Side-chain replacements in a nanobody against Drosophila INAD

The target is Drosophila melanogaster inactivation-no-after-potential D protein (INAD) with a kon-tiki peptide: LEKFNVDLMKKAGKELGLSLSPNEIGCTIADLIQGQYPEIDSKLQRGDIITKFNGDALEGLPFQVCYALFKGANGKVSMEVTRPKPGSGGSGSLVPRLLRRNQYWV

The starting nanobody, numbered sequentially along its chain: QVQLVESGGGLVQAGDSLRLSCAASGRAFDSYLMGWFRQAPGKERERVASILVKYDYIDYADSVKGRFTISRDNAKRTLYLQMNTLKPEDTAVYYCAARRPGGGYYWGQGTQVTVSS

In silico complex, binder last:
Amino acid sequence: LEKFNVDLMKKAGKELGLSLSPNEIGCTIADLIQGQYPEIDSKLQRGDIITKFNGDALEGLPFQVCYALFKGANGKVSMEVTRPKPGSGGSGSLVPRLLRRNQYWV
Amino acid sequence: QVQLVESGGGLVQAGDSLRLSCAASGRAFDSYLMGWFRQAPGKERERVASILVKYDYIDYADSVKGRFTISRDNAKRTLYLQMNTLKPEDTAVYYCAARRPGGGYYWGQGTQVTVSS
């Protein structure tokens, strides 16, 4: 597992461009839009797991609570992120997980 | 030292109301997320209501929406669950919960709510 932080200044009315899938570890990035914030474009990718958002632990939270945390934030945003290494979590798994497109973007 | 102490449970008839209280000591009341969970015999513990203190956001399980109301009294450092129009399927042990800073929850010991037909 690789751990890193992403810090940025979020503008009101400008989404982060992340579609999130909450789970027991945190909020996995299910999809993202490039071009919103260079800090996100350069550091985040699909499959990354956000484990803390502005100091608040995210593991095991209901989707609606995670959504509210992200949507309520403006100004300084700090995310702690965990990135699974290739092959580390599912050695030899070739079955792609079909993700339904999430209609909720933050 | 963190403690959560539930009270207000009991035996009631379908259609009745109850108000649960949770006295929170130590850092439990300062949590960014507090809520109520319940566990019926033979079932997994389920979320009933949550209050995200940071943004005054409240979330309810679909099964209790419109019937239950979560609230906080900051002066008394107490979390409440007002349960109206109780049904037999609401029978469970109800737990007060406060989110720990590193993840997971502090739990109370629970209070039994039994709703008879």

All structures and binding changes here are computed rather than measured, and reflect how a prediction model judges each variant's interface.

The first candidate carries L52V in the binder's CDR2, where leucine rests on the target's helical V65, A68 and L69. My guess is that it leaves binding about the same as in the starting design, which stays the reference. Valine keeps V65 and L69 but misses A68. Elsewhere, binder K54 loses its salt bridge to target D56, and binder R99 its packing on target E59. These contacts seem dispensable.

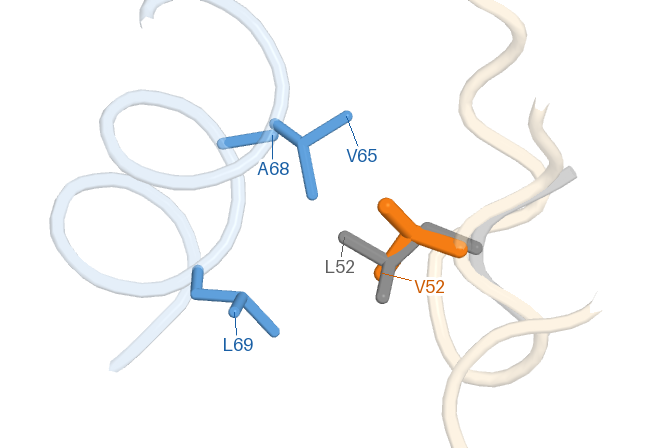
L52V beside target V65, A68 and L69, with the old side chain gray, the new one orange and target residues blue. Only one of the repeated predictions is pictured each time, with dashes for its possible hydrogen bonds; the text follows the consensus of the predictions, so the two can differ.

G104S changes a CDR3 glycine whose backbone hydrogen-bonds to E59, in a target loop. The modeled complex suggests much looser binding than the reference, with no dependable placement of the binder. Glycine allows backbone shapes that serine disfavors, which may matter in this version of CDR3.

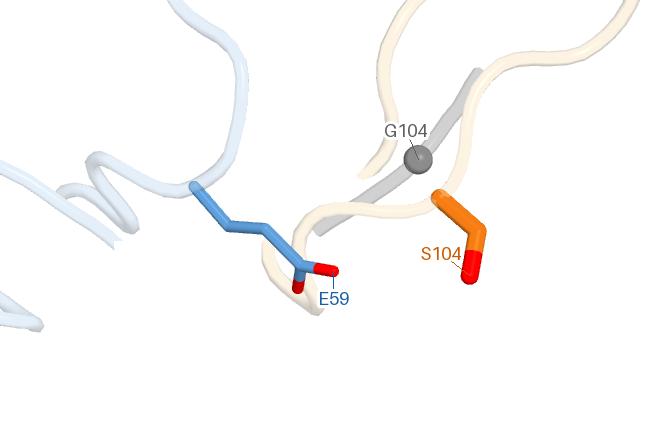
G104S with target E59.

R99N replaces a CDR3 arginine that forms a salt bridge with target E59, hydrogen-bonds to its backbone, and packs against both E59 and L61. Predicted binding falls far below the reference, and the docking becomes uncertain. Asparagine is short and neutral, so it probably supplies neither the reach nor the charge that E59 invites.

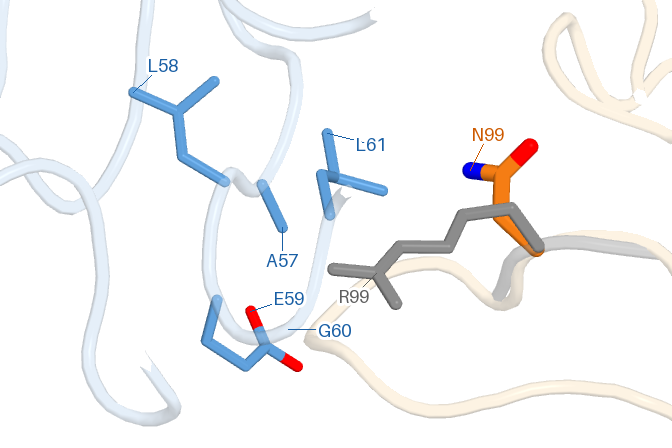
R99N laid onto the earlier pose, with target A57 through L61.

L52W puts tryptophan in place of the binder leucine lying on target V65, A68 and L69. I expect this to weaken binding greatly. No convincing complex emerges. Since the smaller valine is tolerated, the likely problem is a bulky ring with too little room against the helix.

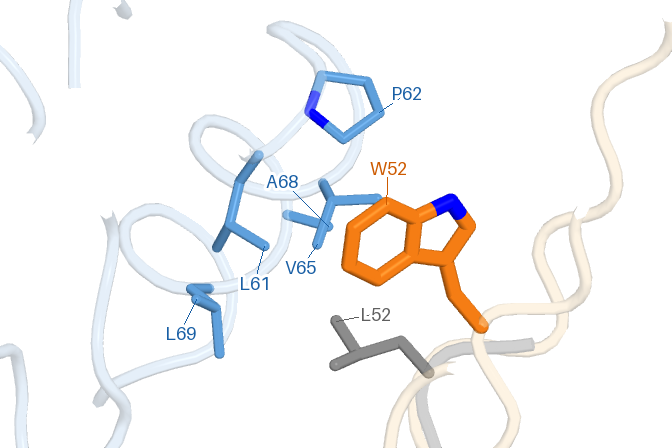
L52W with target L61, P62, V65, A68 and L69.

The next candidate combines Y32K and P101N. In CDR1, Y32 packs against target D56 and hydrogen-bonds to the A57 backbone; in CDR3, P101 only grazes target K52, G55 and A57. The model suggests far looser binding and cannot settle on a pose. Losing the aromatic ring or the proline's rigidity could be responsible, but the pair does not separate them.

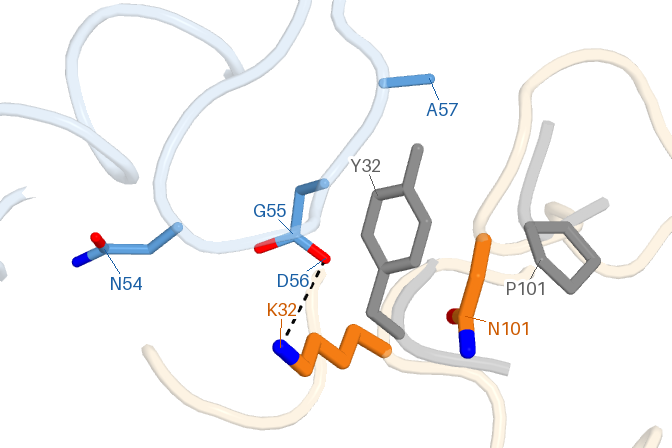
Y32K and P101N with target N54, G55, D56 and A57.

R99L exchanges the binder arginine that engages target E59 and L61 for leucine. The prediction places it far below the reference, without a reliable binding position. Leucine could suit a greasy neighbor such as L61, but it offers E59 neither a charge nor a side-chain hydrogen bond.

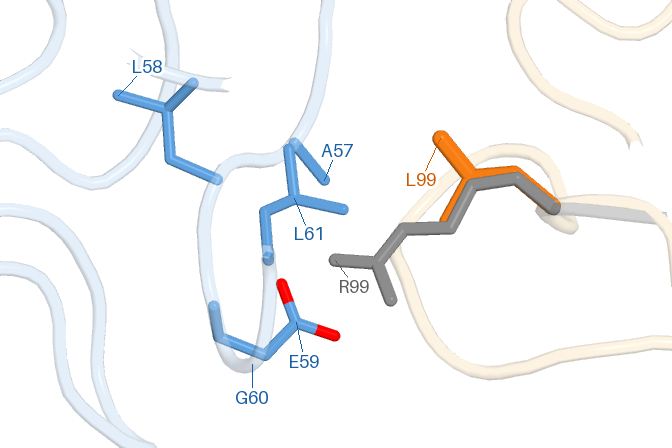
R99L laid onto the earlier pose, with target A57 through L61.

L52V and Y57F come together in CDR2, where L52 touches target V65, A68 and L69, and Y57 lies against target Q64 and A68. My guess is that they strengthen binding, and this candidate becomes the reference. V52 repeats its earlier contacts, with the same losses at binder K54 and R99, while F57 keeps both of the tyrosine's partners. Binder Y32 now also reaches target L69, and binder Y55 gains packing on target A68 and a hydrogen bond to the G72 backbone.

Because L52V alone is neutral, the gain probably comes from Y57F, at least alongside valine. Removing the hydroxyl may let the ring sit more comfortably on the helix.

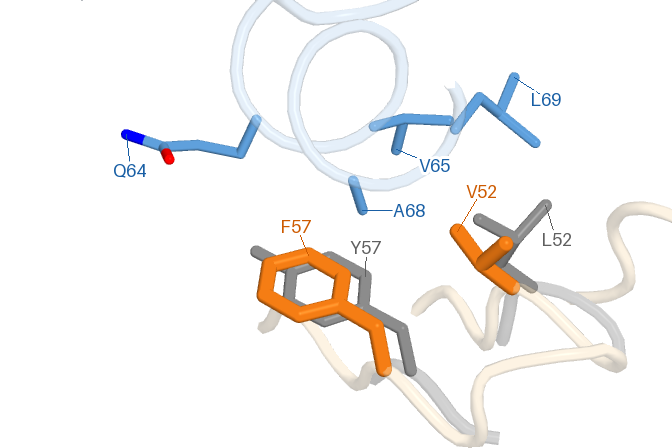
L52V and Y57F with target Q64, V65, A68 and L69.

Y32T and L33Q alter neighbors in CDR1. Y32 contacts target D56, L69 and the A57 backbone, and L33 rests on target V65. Modeling points to much looser binding, with no trustworthy pose. Both replacements trade hydrophobic surface for polar groups, a plausible cost beside valine and leucine, though their separate shares are unknown.

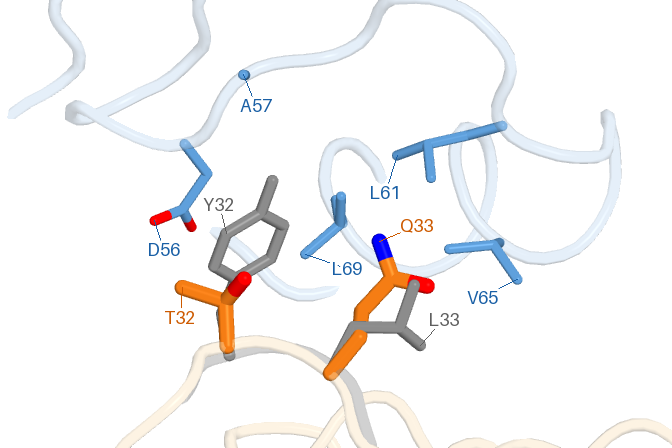
Y32T and L33Q laid onto the earlier pose, with target D56, A57, L61, V65 and L69.

P101T replaces the CDR3 proline that brushes target K52, G55, D56 and A57. Its predicted binding lands far below the reference. Threonine still brushes all but D56, so the contacts hardly explain the drop. Proline restricts the backbone and may hold the loop in a useful shape.

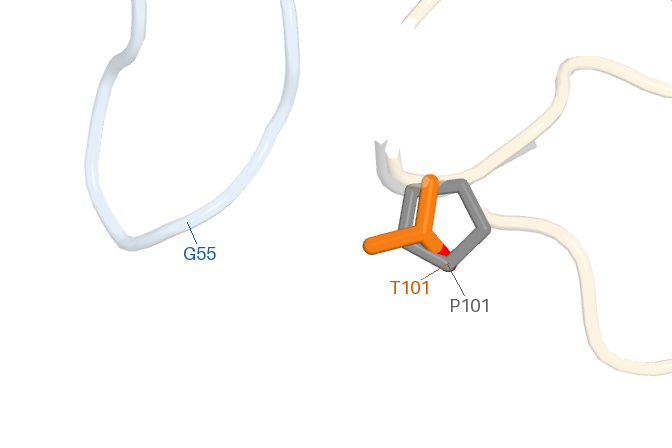
P101T with target G55.

Y55S shortens a CDR2 tyrosine that covers target A68, L69 and G72 and hydrogen-bonds to the backbones of G72 and A73. I expect much weaker binding, and the binder's position is no longer well defined. Serine retains a hydroxyl but probably cannot span the same distance or cover the end of the helix.

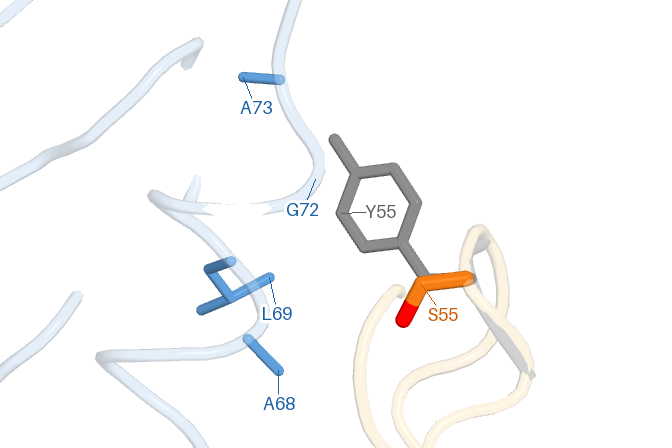
Y55S laid onto the earlier pose, with target A68, L69, G72 and A73.

R99L is now tried with V52 and F57 in place, again removing the binder arginine that pairs with target E59 and packs against L61. The modeled complex suggests looser binding than the reference. The binder shifts, bringing L99 onto target P62. Binder Y32 gains a hydrogen bond to target D56 and packing on L61 and V65, but loses its bond to the A57 backbone. Binder R47 leaves target P62, and binder V52 leaves target L69. The new contacts apparently do not make up for the lost ones.

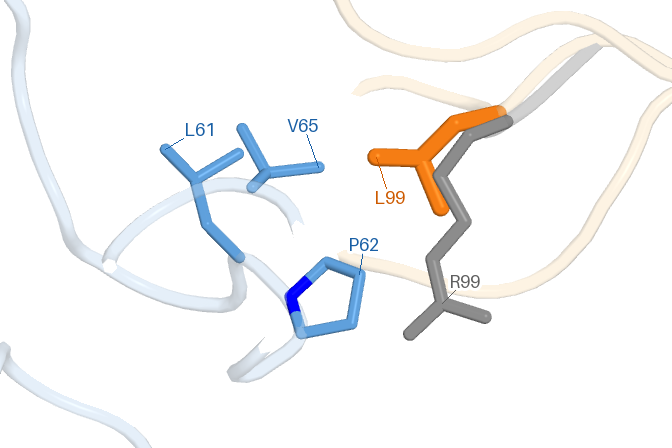
R99L with target L61, P62 and V65, the old binder laid onto the new pose.

G102S adds a side chain to a CDR3 glycine that lightly touches target K52, A57 and E59. The prediction places it above the reference, so it is carried forward. Serine only skims K52 and A57, and its own contacts do not explain the gain. It may steady the loop, since binder P101 now forms a backbone-to-backbone hydrogen bond with target A57.

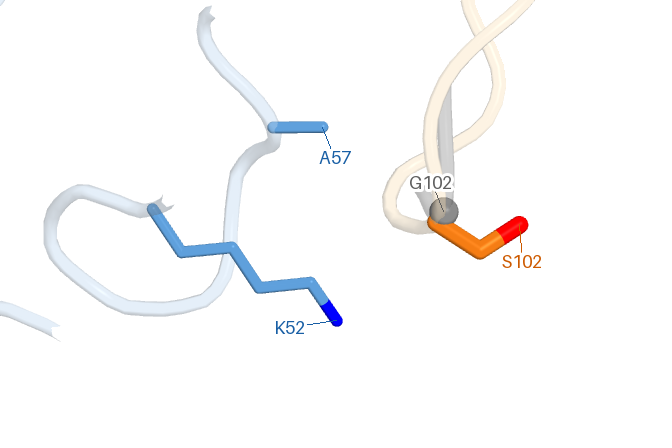
G102S with target K52 and A57.

Y55W enlarges the binder ring that lies over target A68, L69 and G72 and bonds to the G72 backbone. My guess is that binding weakens sharply. Tryptophan keeps only the packing on G72, and binder V52 loses target L69. Taken with Y55S, this suggests that the site needs tyrosine's particular shape and hydroxyl position.

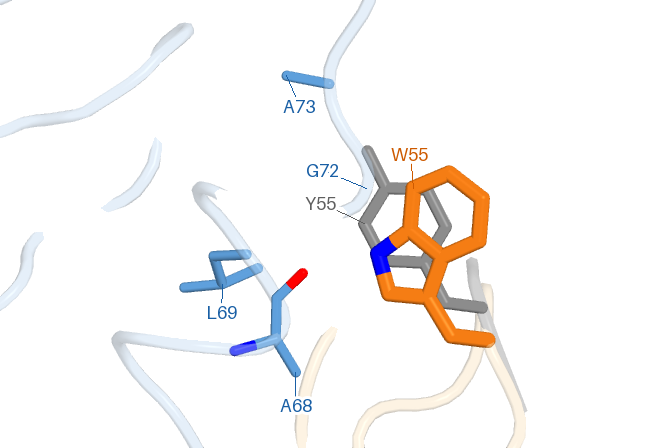
Y55W with target A68, L69, G72 and A73.

R99I and P101Q change two CDR3 residues: the arginine engaging target E59 and L61, and the proline whose backbone bonds to target A57. The model suggests far looser binding and yields no firm pose. Neither replacement is isolated here, although earlier single changes at both positions also lower predicted binding.

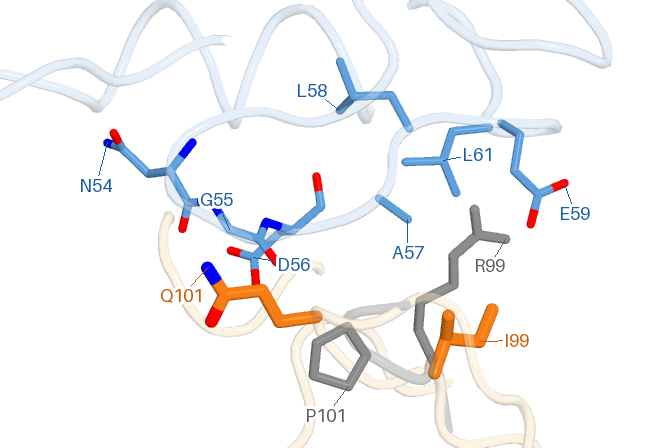
R99I and P101Q laid onto the earlier pose, with target N54 through E59 and L61.

Y32W comes with G104A. Binder Y32 touches target D56, L69 and the A57 backbone, while the backbone of binder G104 bonds to target E59. Predicted binding is far below the reference, and the docking is unresolved. Either the larger ring or the added methyl could disturb the fit.

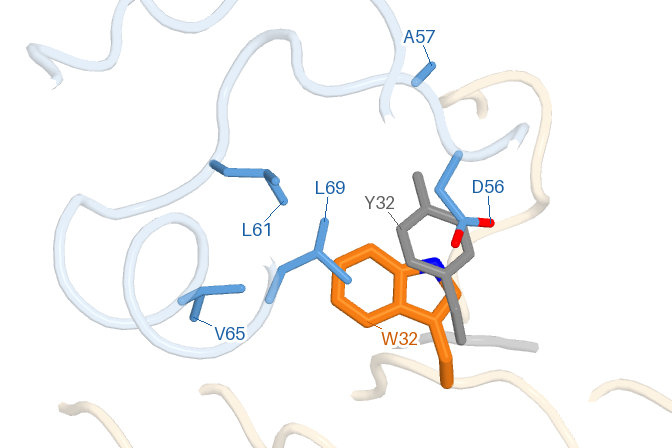
Y32W with target D56, A57, L61, V65 and L69.

R100Y replaces a CDR3 arginine that makes only glancing contact with target A57. I expect it to weaken binding. Tyrosine finds no consistent partner, so direct contacts say little. A positive charge near the target's acidic D56 and E59 may be helpful even without pairing.

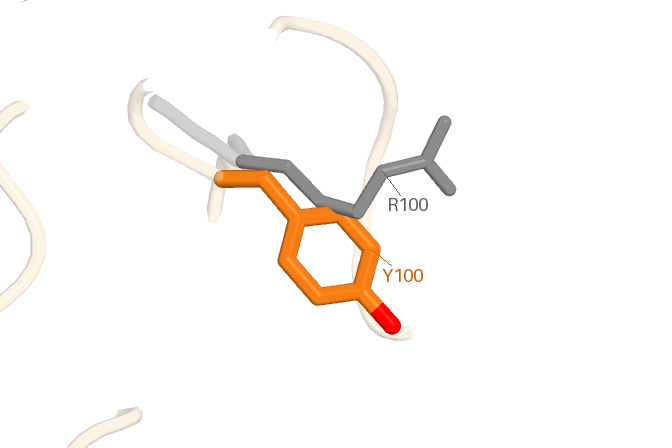
R100Y, with no target residue close enough to be drawn.

G104S returns, now alongside V52, F57 and S102, at the binder glycine whose backbone bonds to target E59. The modeled complex suggests tighter binding, and this candidate becomes the reference. S104 has no persistent target contact, and binder Y55 loses its packing on target A68, so contacts do not account for the gain. The same replacement is very unfavorable in the starting design; the intervening changes, perhaps nearby S102, may alter which loop shapes are available.

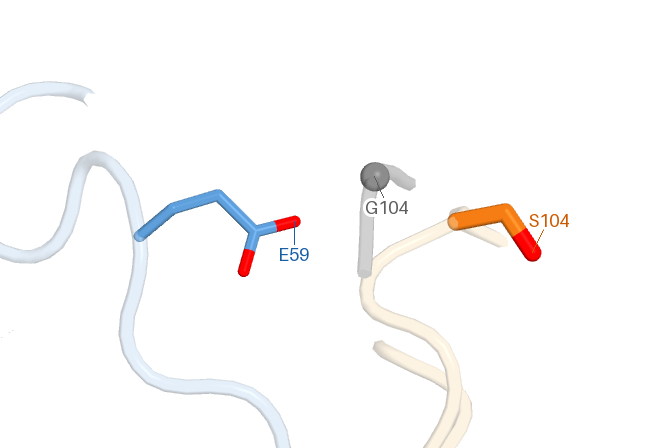
G104S with target E59.

Y32R puts arginine in place of the binder tyrosine that packs against target D56 and L69 and bonds to the A57 backbone. The prediction puts it far below the reference, with no credible pose. A positive charge near D56 looks attractive, but a flexible chain probably cannot reproduce the ring's fit between loop and helix.

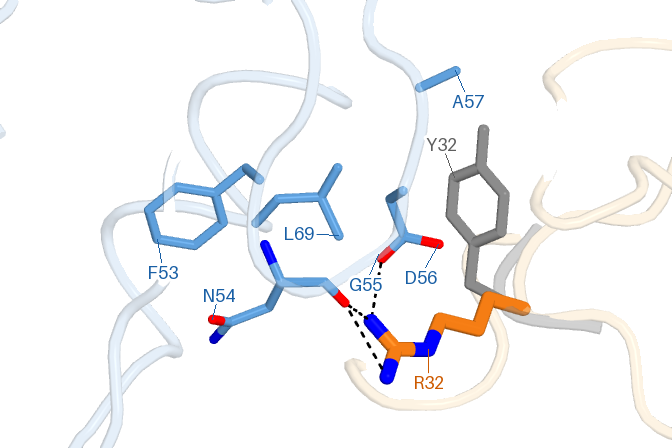
Y32R with target F53 through A57 and L69.

The best design carries L52V, Y57F, G102S and G104S, with a confidently modeled interface and predicted binding far above the start: QVQLVESGGGLVQAGDSLRLSCAASGRAFDSYLMGWFRQAPGKERERVASIVVKYDFIDYADSVKGRFTISRDNAKRTLYLQMNTLKPEDTAVYYCAARRPSGSYYWGQGTQVTVSS

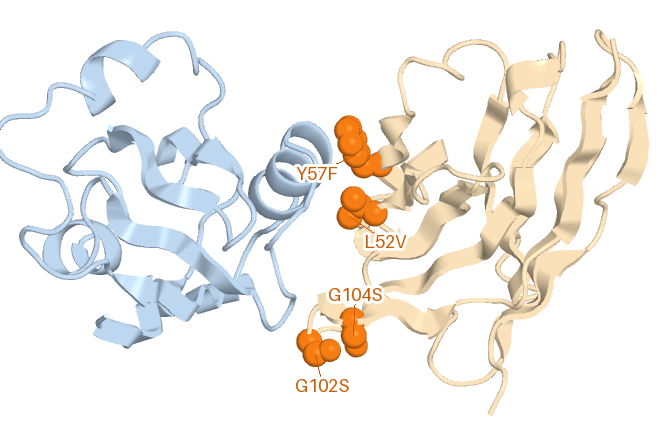
The final complex, with the target pale blue, the binder pale orange and side chains that differ from the start as orange spheres.

Against the target's helix, the predictions favor hydrophobic side chains of fitting size: a compact valine at binder position 52 on target L69, phenylalanine at 57 on target Q64 and A68, and tyrosine at 55, covering target L69 and G72 and bonding to the G72 and A73 backbones. Binder L33 on target V65 and framework R47 on target P62 complete this surface, though neither is tested alone.

Along the target's acidic loop, they favor binder R99 paired with target E59, binder Y32 spanning target D56, A57 and L69, and binder P101 set against the target A57 backbone. They also favor keeping binder R100, and serines at binder positions 102 and 104, the latter only once the other replacements are present. They disfavor tryptophan at binder positions 52 and 55, serine at 55, neutral replacements of R99, and giving up Y32 or P101.